A tyrosine on a loop of RnfH, a protein from Cereibacter sphaeroides, lay at the heart of this binding site, surrounded by side chains from an 89-residue minibinder.

Target sequence: MIVGVAYAKPTVQVWKHVDVPEGTSAREAIERSGLLAQFPEIDLAVNKVGIFGAICPLDRTLAEGDRVEIYRPIHPEAELLEKKR

Starting binder: HINLSLQLLSLEEEKEGNSRRQRFFLRALDGKGNLLARVEVFVNIYRDDNGEPYVFVFALAVGDDPEVAKEVAREVAFRFSLEVYRRLQ

Computed backbone of the complex, before any changes:
């Protein structure tokens, strides 16, 4: 089945489609997407994850066409300094 | 540094518990008023039990020139991210 995995920060956004077995969890789809290697700042013990805007646990079983969204924690002072760069 | 004017066509929003989801549908125009792309922006905000905010801001753009559309999406996502961060301070 095909699922989407998306991550965005202010200057870059990525949306990948991943072919995964039925019964695949949100965690497994994220791991198969390669996004953890591409964005080392992602820590699944810290980042929240959602499906179509609804926060879910990492062990949530996915359905065909689901979009897994990796949320960022906000530290507004640090984020503003990053953008002023 | 693409110079854009944005026109809001519609907004879909939903609030459920500690989550707020917004989908903006926009037209992106150049300085002369020519249509560059139609844009959809997702702005999702979740606050945990401690009130700590988590965000997902993502823009999709479709236009006649795919490279221009990609640049529009990047610029729009950046502008919406800045506004979200300012509102969460």
């Amino acid at each position: 089945m095909i699922v989407g995995v998306a991550y965005a920060k202010p200057t870059v956004q990525v949306w990948k489609h991943v072919d995964v077995p039925e019964g695949t969890s949100a965690r497994e789809a994220i791991e198969r997407s390669g996004l953890l290697a591409q964005f080392p700042e992602i820590d699944l013990a810290v980042n929240k994850v959602g499906i179509f805007g609804a926060i879910c646990p990492l062990d949530r079983t996915l359905a065909e066409g689901d979009r897994v969204e990796i949320y960022r924690p906000i530290h507004p002072e640090a984020e503003l300094l990053e953008k002023k760069r | 540094h693409i110079n854009l004017s944005l026109q809001l066509l519609s907004l879909e929003e939903e609030k459920e518990g500690n989550s707020r989801r917004q989908r903006f549908f926009l037209r992106a125009l150049d300085g002369k008023g020519n249509l560059l792309a139609r844009v959809e922006v997702f702005v999702n905000i979740y606050r945990d039990d401690n009130g700590e905010p988590y965000v997902f801001v993502f823009a999709l753009a479709v236009g006649d020139d795919p490279e221009v559309a990609k640049e529009v999406a990047r610029e729009v996502a950046f502008r919406f991210s800045l506004e979200v961060y300012r509102r969460l301070q």

That tyrosine was Y71. The binder's fourth strand ran past it, forming backbone hydrogen bonds with target R72 and I74, while the binder's helix rested against target P10 and T11. Every structure and verdict on binding here came from computation, with no experiment behind it. Each trial mutated the best design so far, the incumbent, and was judged against it.

## Trial 1: Y54W and F78Y

With Y54W in the fourth strand and F78Y in the helix, the modelled interface improved. Tryptophan kept the tyrosine's contacts with target K48, Y71, R72 and P73 and extended to V46 and N47, as a broader ring might. Binder Y78 still touched target P10 and T11 and added K84. Neither mutation was tested alone, and both were carried forward.

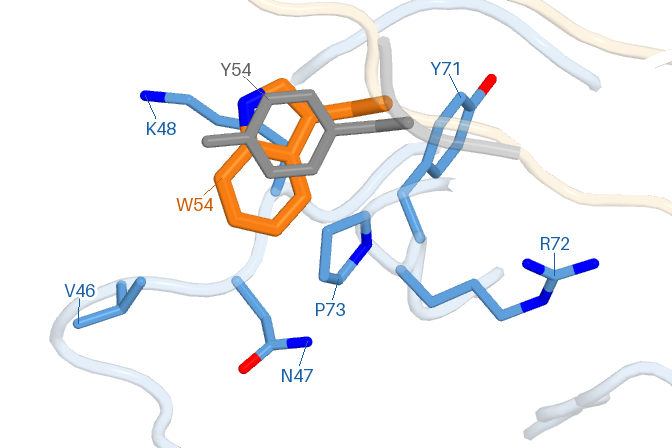
Y54W, with the old side chain in gray, the new one in orange, and target V46, N47, K48 and Y71 to P73 in blue. Throughout, dashed lines are the polar contacts of just the one model drawn; the text counts only contacts that most of the models share.

## Trial 2: L60M

L60M, in the fourth strand, left the modelled interface about level, so the incumbent stayed. Methionine lay against target W15 just as leucine had, suggesting that either greasy side chain could serve.

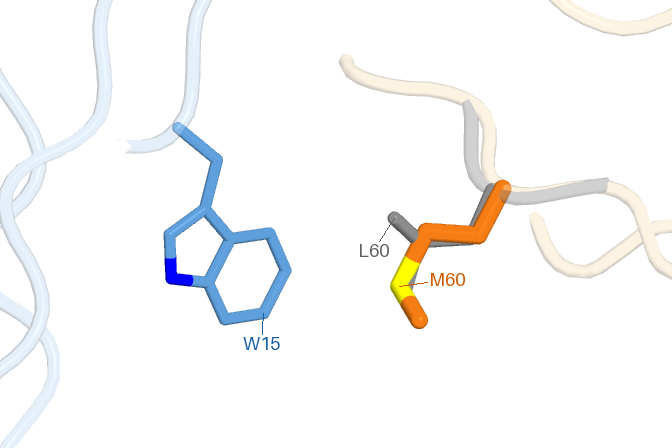
L60M beside target W15.

## Trial 3: W54K and Y78F

Together, W54K and Y78F were computed to be strongly unfavorable. The binder could no longer be placed reliably, leaving its new contacts unknown. Replacing a broad ring with a positive charge near target K48 and R72 was a plausible cause, though the pairing prevented firm blame.

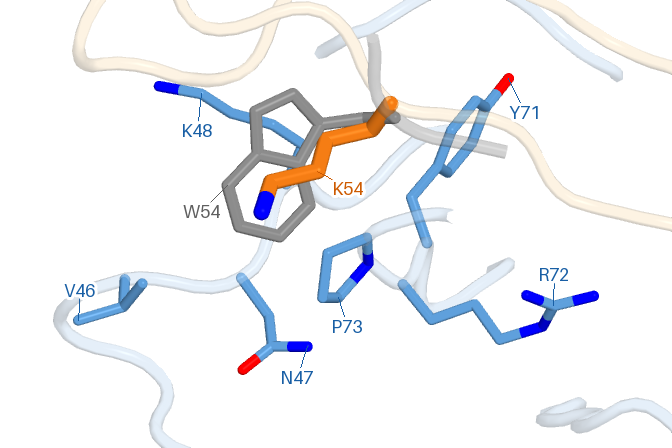
W54K laid onto the earlier design's pose, with target V46, N47, K48 and Y71 to P73.

## Trial 4: E75R and Y78F

The helix mutations E75R and Y78F were computed to be roughly neutral and were not kept. Binder position 75 lost its salt bridge to target K84, while F78 retained target P10, T11 and K84 and added L80. The salt bridge was either dispensable or compensated for.

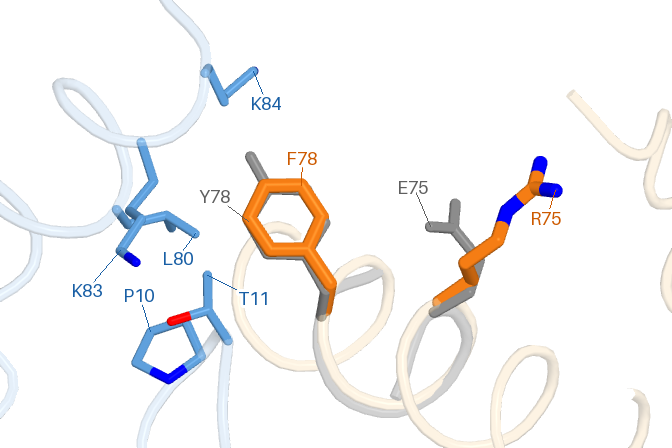
E75R and Y78F with target P10, T11, L80, K83 and K84.

## Trial 5: A59H

The modelled interface deteriorated with A59H in the fourth strand. Histidine preserved the backbone hydrogen bond to target Q13 and added packing and further hydrogen bonding there. However, binder Y78 lost target P10 and T11, so the extra bulk may have disturbed the helix's fit.

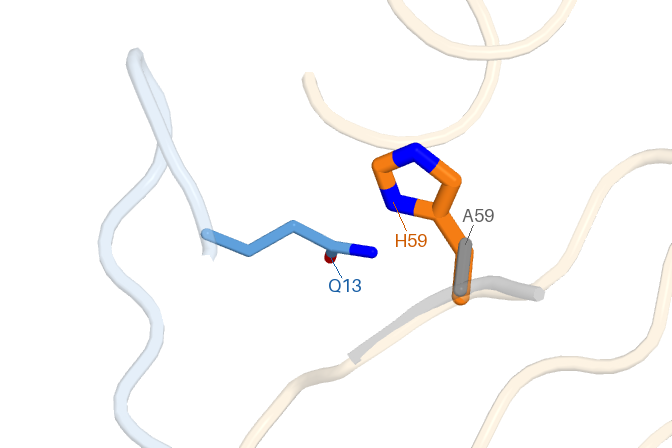
A59H beside target Q13.

## Trial 6: V55I

V55I made little difference to the modelled interface. Like valine, isoleucine at this fourth-strand position paired with the backbone of target R72 and touched R72 and I74. Both are branched residues suited to strands, and the extra carbon found no new partner.

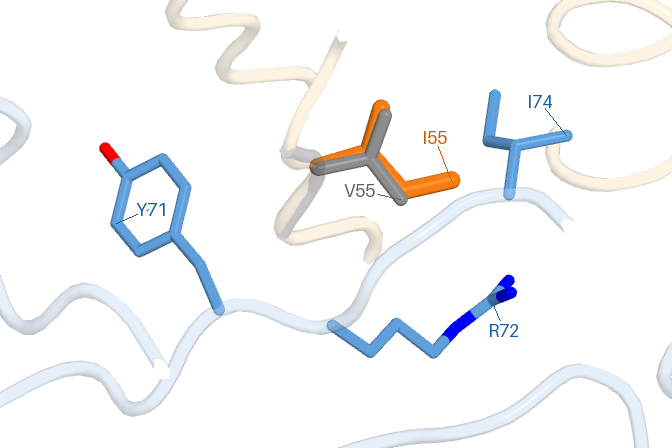
V55I with target Y71, R72 and I74.

## Trial 7: F58K and S81M

When F58K and S81M were combined, the modelled interface deteriorated sharply, and no dependable bound structure emerged. On the strand, F58 had covered target A6, A8, Q13, V14 and W15; on the helix, S81 had touched target P10 and hydrogen-bonded to R72. Burying a charge on that largely nonpolar patch could have been costly, as could crowding by methionine.

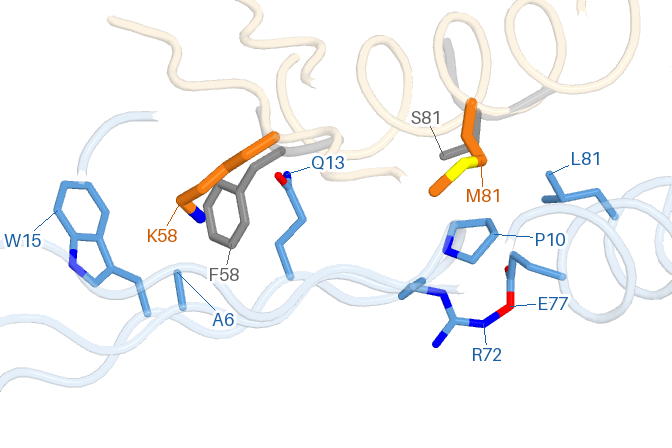
F58K and S81M with target residues including A6, P10, Q13, W15 and R72.

## Trial 8: E75Q and Y78F

Pairing E75Q with Y78F left the modelled interface essentially unchanged. Both helix positions lost contact with target K84, while F78 stayed against target P10 and T11. Neither the salt bridge nor the tyrosine hydroxyl appeared essential.

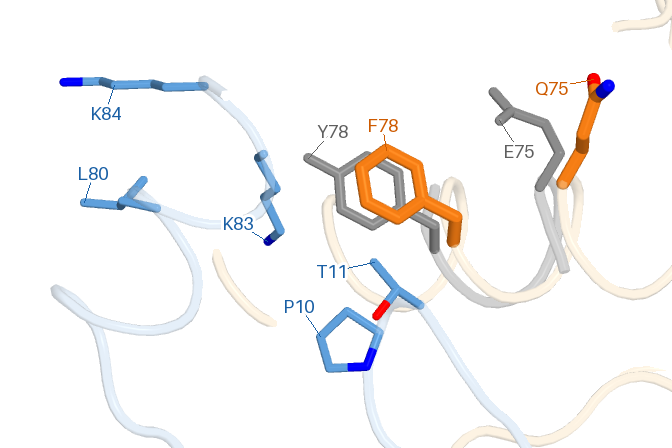
E75Q and Y78F with target P10, T11, L80, K83 and K84.

## Trial 9: W54F

W54F was computed to be unfavorable. Phenylalanine held on to target K48, Y71, R72 and P73 but fell short of V46 and N47. This single mutation isolated the value of tryptophan, which probably lay in its wider reach.

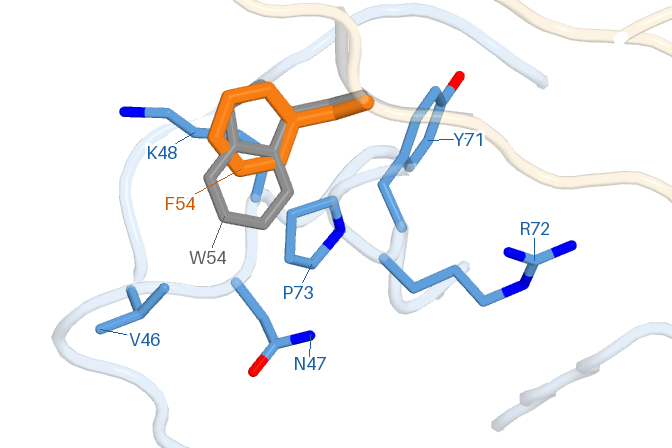
W54F with target V46, N47, K48 and Y71 to P73.

## Trial 10: V55A

With V55A, the modelled interface deteriorated. Alanine kept the backbone hydrogen bond to target R72 and the contact with I74, but no longer nestled against R72. Despite contacts gained elsewhere, the position seemed to need the bulk or strand preference of valine or isoleucine.

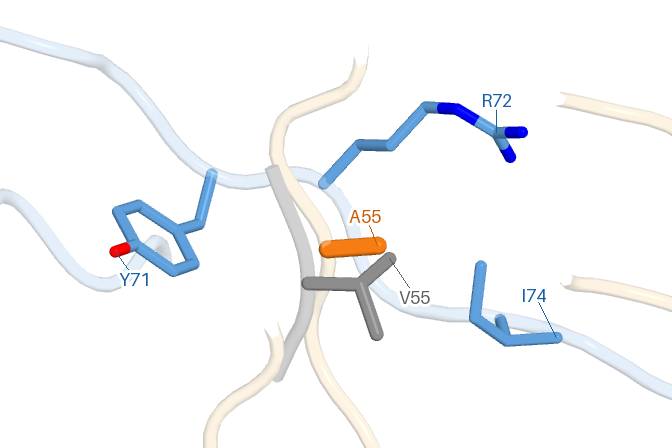
V55A with target Y71, R72 and I74.

## Trial 11: S19D and L60S

S19D and L60S together were computed to be about neutral. In the second strand, serine had grazed target I55, and aspartate only skimmed G53, A54 and I55. Binder S60 gave up leucine's contact with target W15, hinting that this contact contributed little.

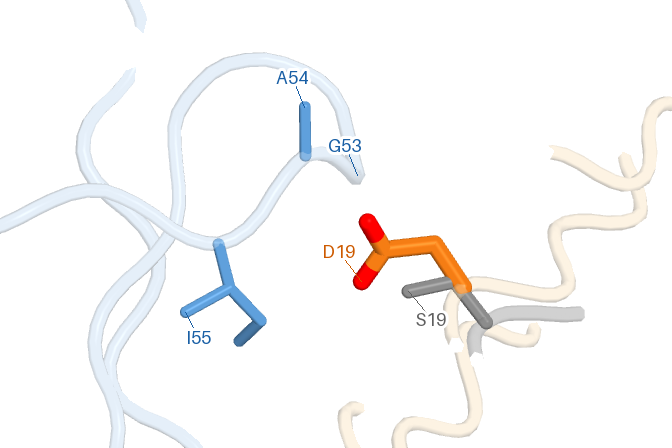
S19D near target G53, A54 and I55.

## Trial 12: D48N

The modelled interface held steady with D48N in the third strand. Aspartate had only brushed target K48, and asparagine found no lasting partner. Any attraction between the opposite charges was apparently minor.

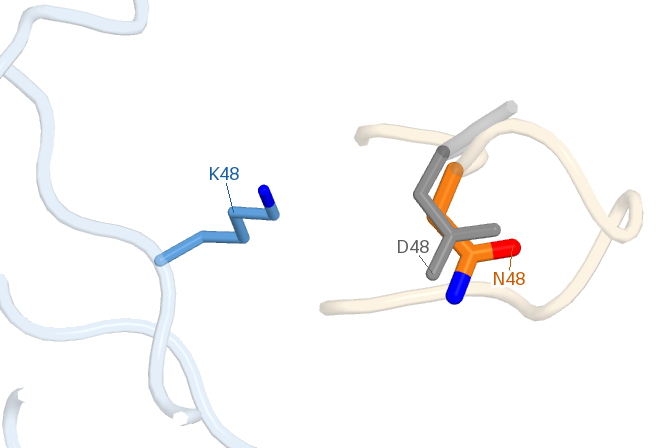
Binder mutation D48N near target K48.

## Trial 13: Y85D

Y85D, in the helix, was computed to be favorable, and this design became the incumbent. Tyrosine had leaned on target H75. Aspartate formed a salt bridge with target R72, hydrogen-bonded to the H75 backbone and touched I74 and L80. Binder Q89 also gained a hydrogen bond to that backbone, while binder S81 lost its bond to target R72. A short carboxylate seemed well matched to a spot offering both positive charge and an accessible backbone.

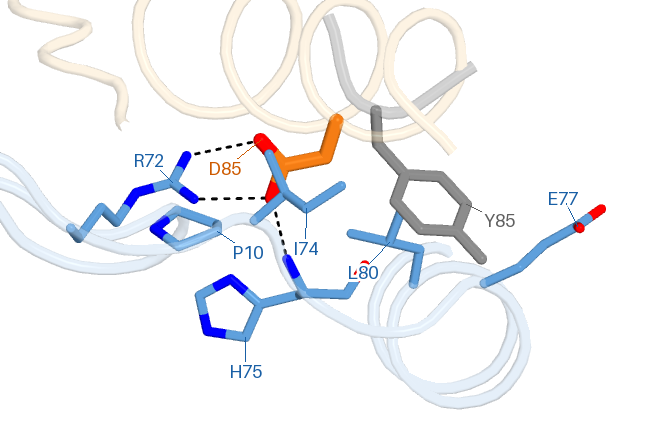
Y85D with target P10, R72, I74, H75, E77 and L80.

## Trial 14: S10K

S10K had no appreciable effect on the modelled interface and was not kept. Neither serine nor lysine at this first-strand position made lasting contact with the target.

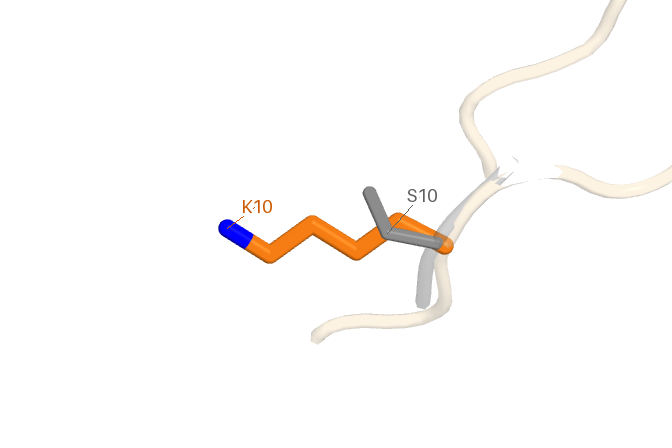
S10K, with no target residue close enough to be drawn.

## Trial 15: F56W

The fourth-strand mutation F56W was computed to be roughly neutral. Tryptophan retained target A6, E69 and Y71, reached R67 and hydrogen-bonded to the A6 backbone. The contacts did not explain why these additions brought no gain.

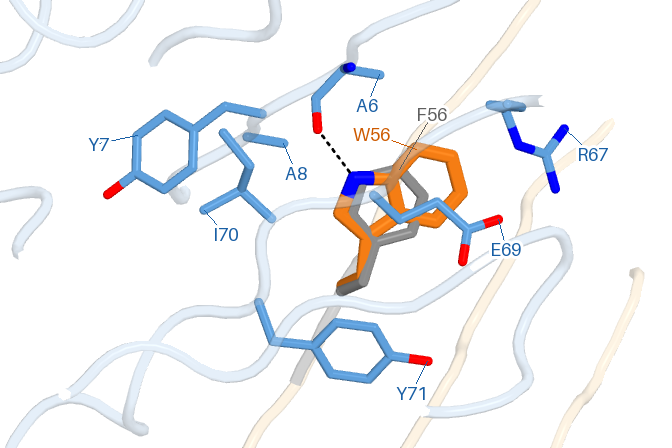
F56W with target residues including A6, R67, E69 and Y71.

## Trial 16: F42L

After F42L in the third strand, the modelled interface fared much as before. Phenylalanine had rested against target R67, which leucine scarcely reached, so that contact was probably peripheral.

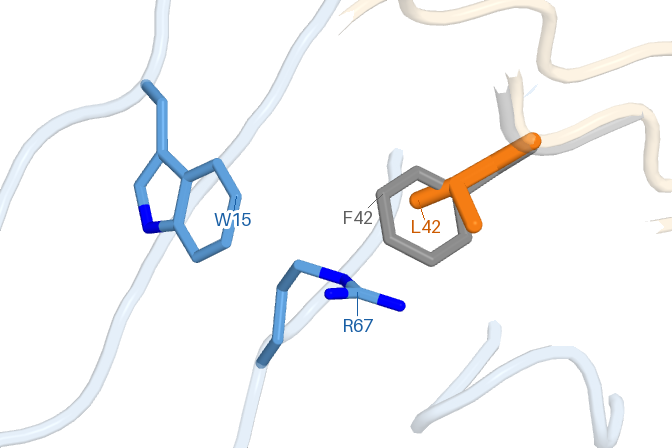
F42L near target W15 and R67.

## Trial 17: L88Y

L88Y, at the end of the helix, neither helped nor harmed the modelled interface appreciably. Leucine's packing against target I74 faded to a glancing touch, while binder H1 gained a hydrogen bond to the backbone of target R85. These changes may have been minor or may have cancelled out.

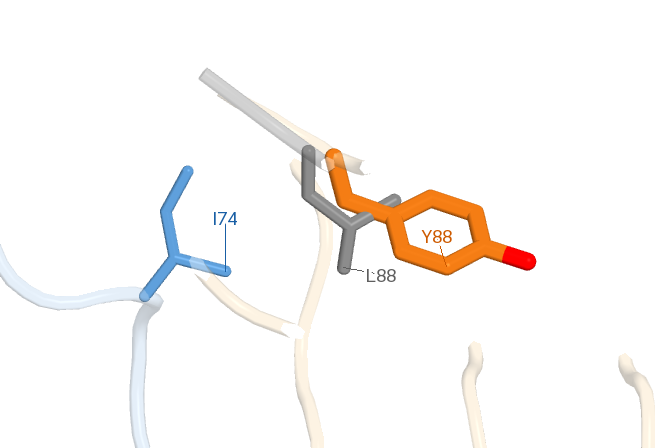
L88Y beside target I74.

## Trial 18: Y46Q and W54Y

Y46Q with W54Y was computed to be unfavorable. In the third strand, glutamine kept target I55 and Y71 and hydrogen-bonded to the G53 backbone, but lost K48. Binder Y54 lost target V46 and N47. That echoed W54F, although the cost could not be divided between the mutations.

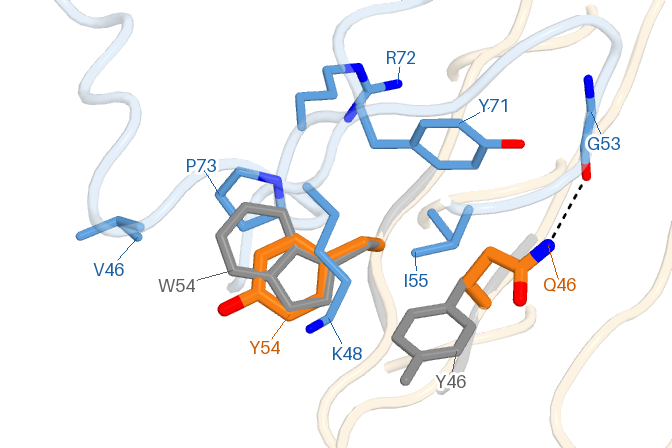
Y46Q and W54Y with target V46, K48, G53, I55 and Y71 to P73.

## Trial 19: W54Y and D85G

With W54Y and D85G, the modelled interface deteriorated greatly. Tyrosine again missed target V46 and N47. Glycine lost the salt bridge to target R72 and hardly met I74, and binder positions 85 and 89 both lost their hydrogen bonds to target H75. Glycine may also have loosened the helix, but its share of the damage was not isolated.

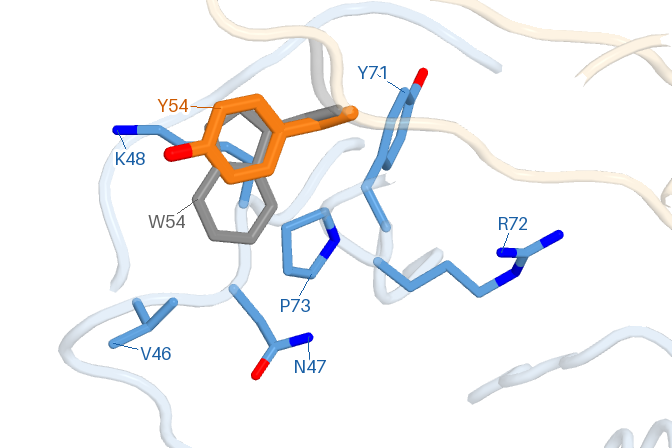
W54Y with target V46, N47, K48 and Y71 to P73.

## What the predictions favor

The best design came from trial 13 and carried Y54W, F78Y and Y85D. Its interface was confidently predicted and computed to be far more favorable than the starting one.

Final binder: HINLSLQLLSLEEEKEGNSRRQRFFLRALDGKGNLLARVEVFVNIYRDDNGEPWVFVFALAVGDDPEVAKEVAREVAYRFSLEVDRRLQ

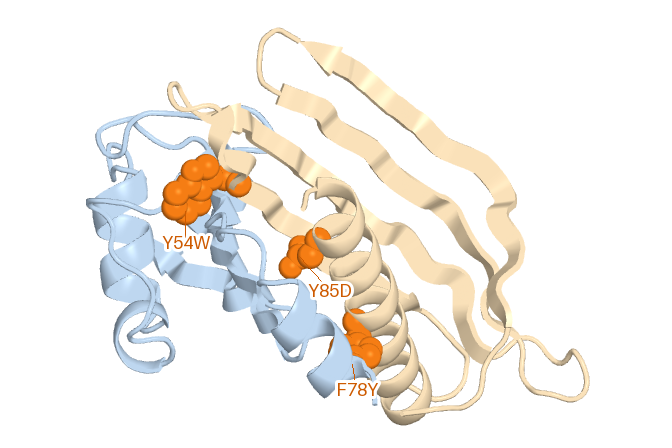
The final complex, with the target in pale blue, the binder in pale orange and the side chains changed by Y54W, F78Y and Y85D as orange spheres.

The predictions favor a binder that pairs a strand with the backbone of target R72 and packs closely around it. Binder position 54 preferred tryptophan, spanning from target V46 and N47 to Y71, R72 and P73. Position 55 suited a branched valine or isoleucine, and position 85 did best with aspartate facing target R72 and the H75 backbone. Aromatic residues at binder positions 46, 56, 58 and 78 completed the modelled surface, though their individual importance was less certain. Binder positions 10, 19, 42, 48, 60, 75 and 88 tolerated the substitutions tried.

The predictions argue against a smaller ring at binder position 54, alanine at 55 and histidine in place of the small alanine at 59. On the weaker evidence of paired mutations, they also discourage lysine at 54 or 58, methionine at 81 and glycine at 85.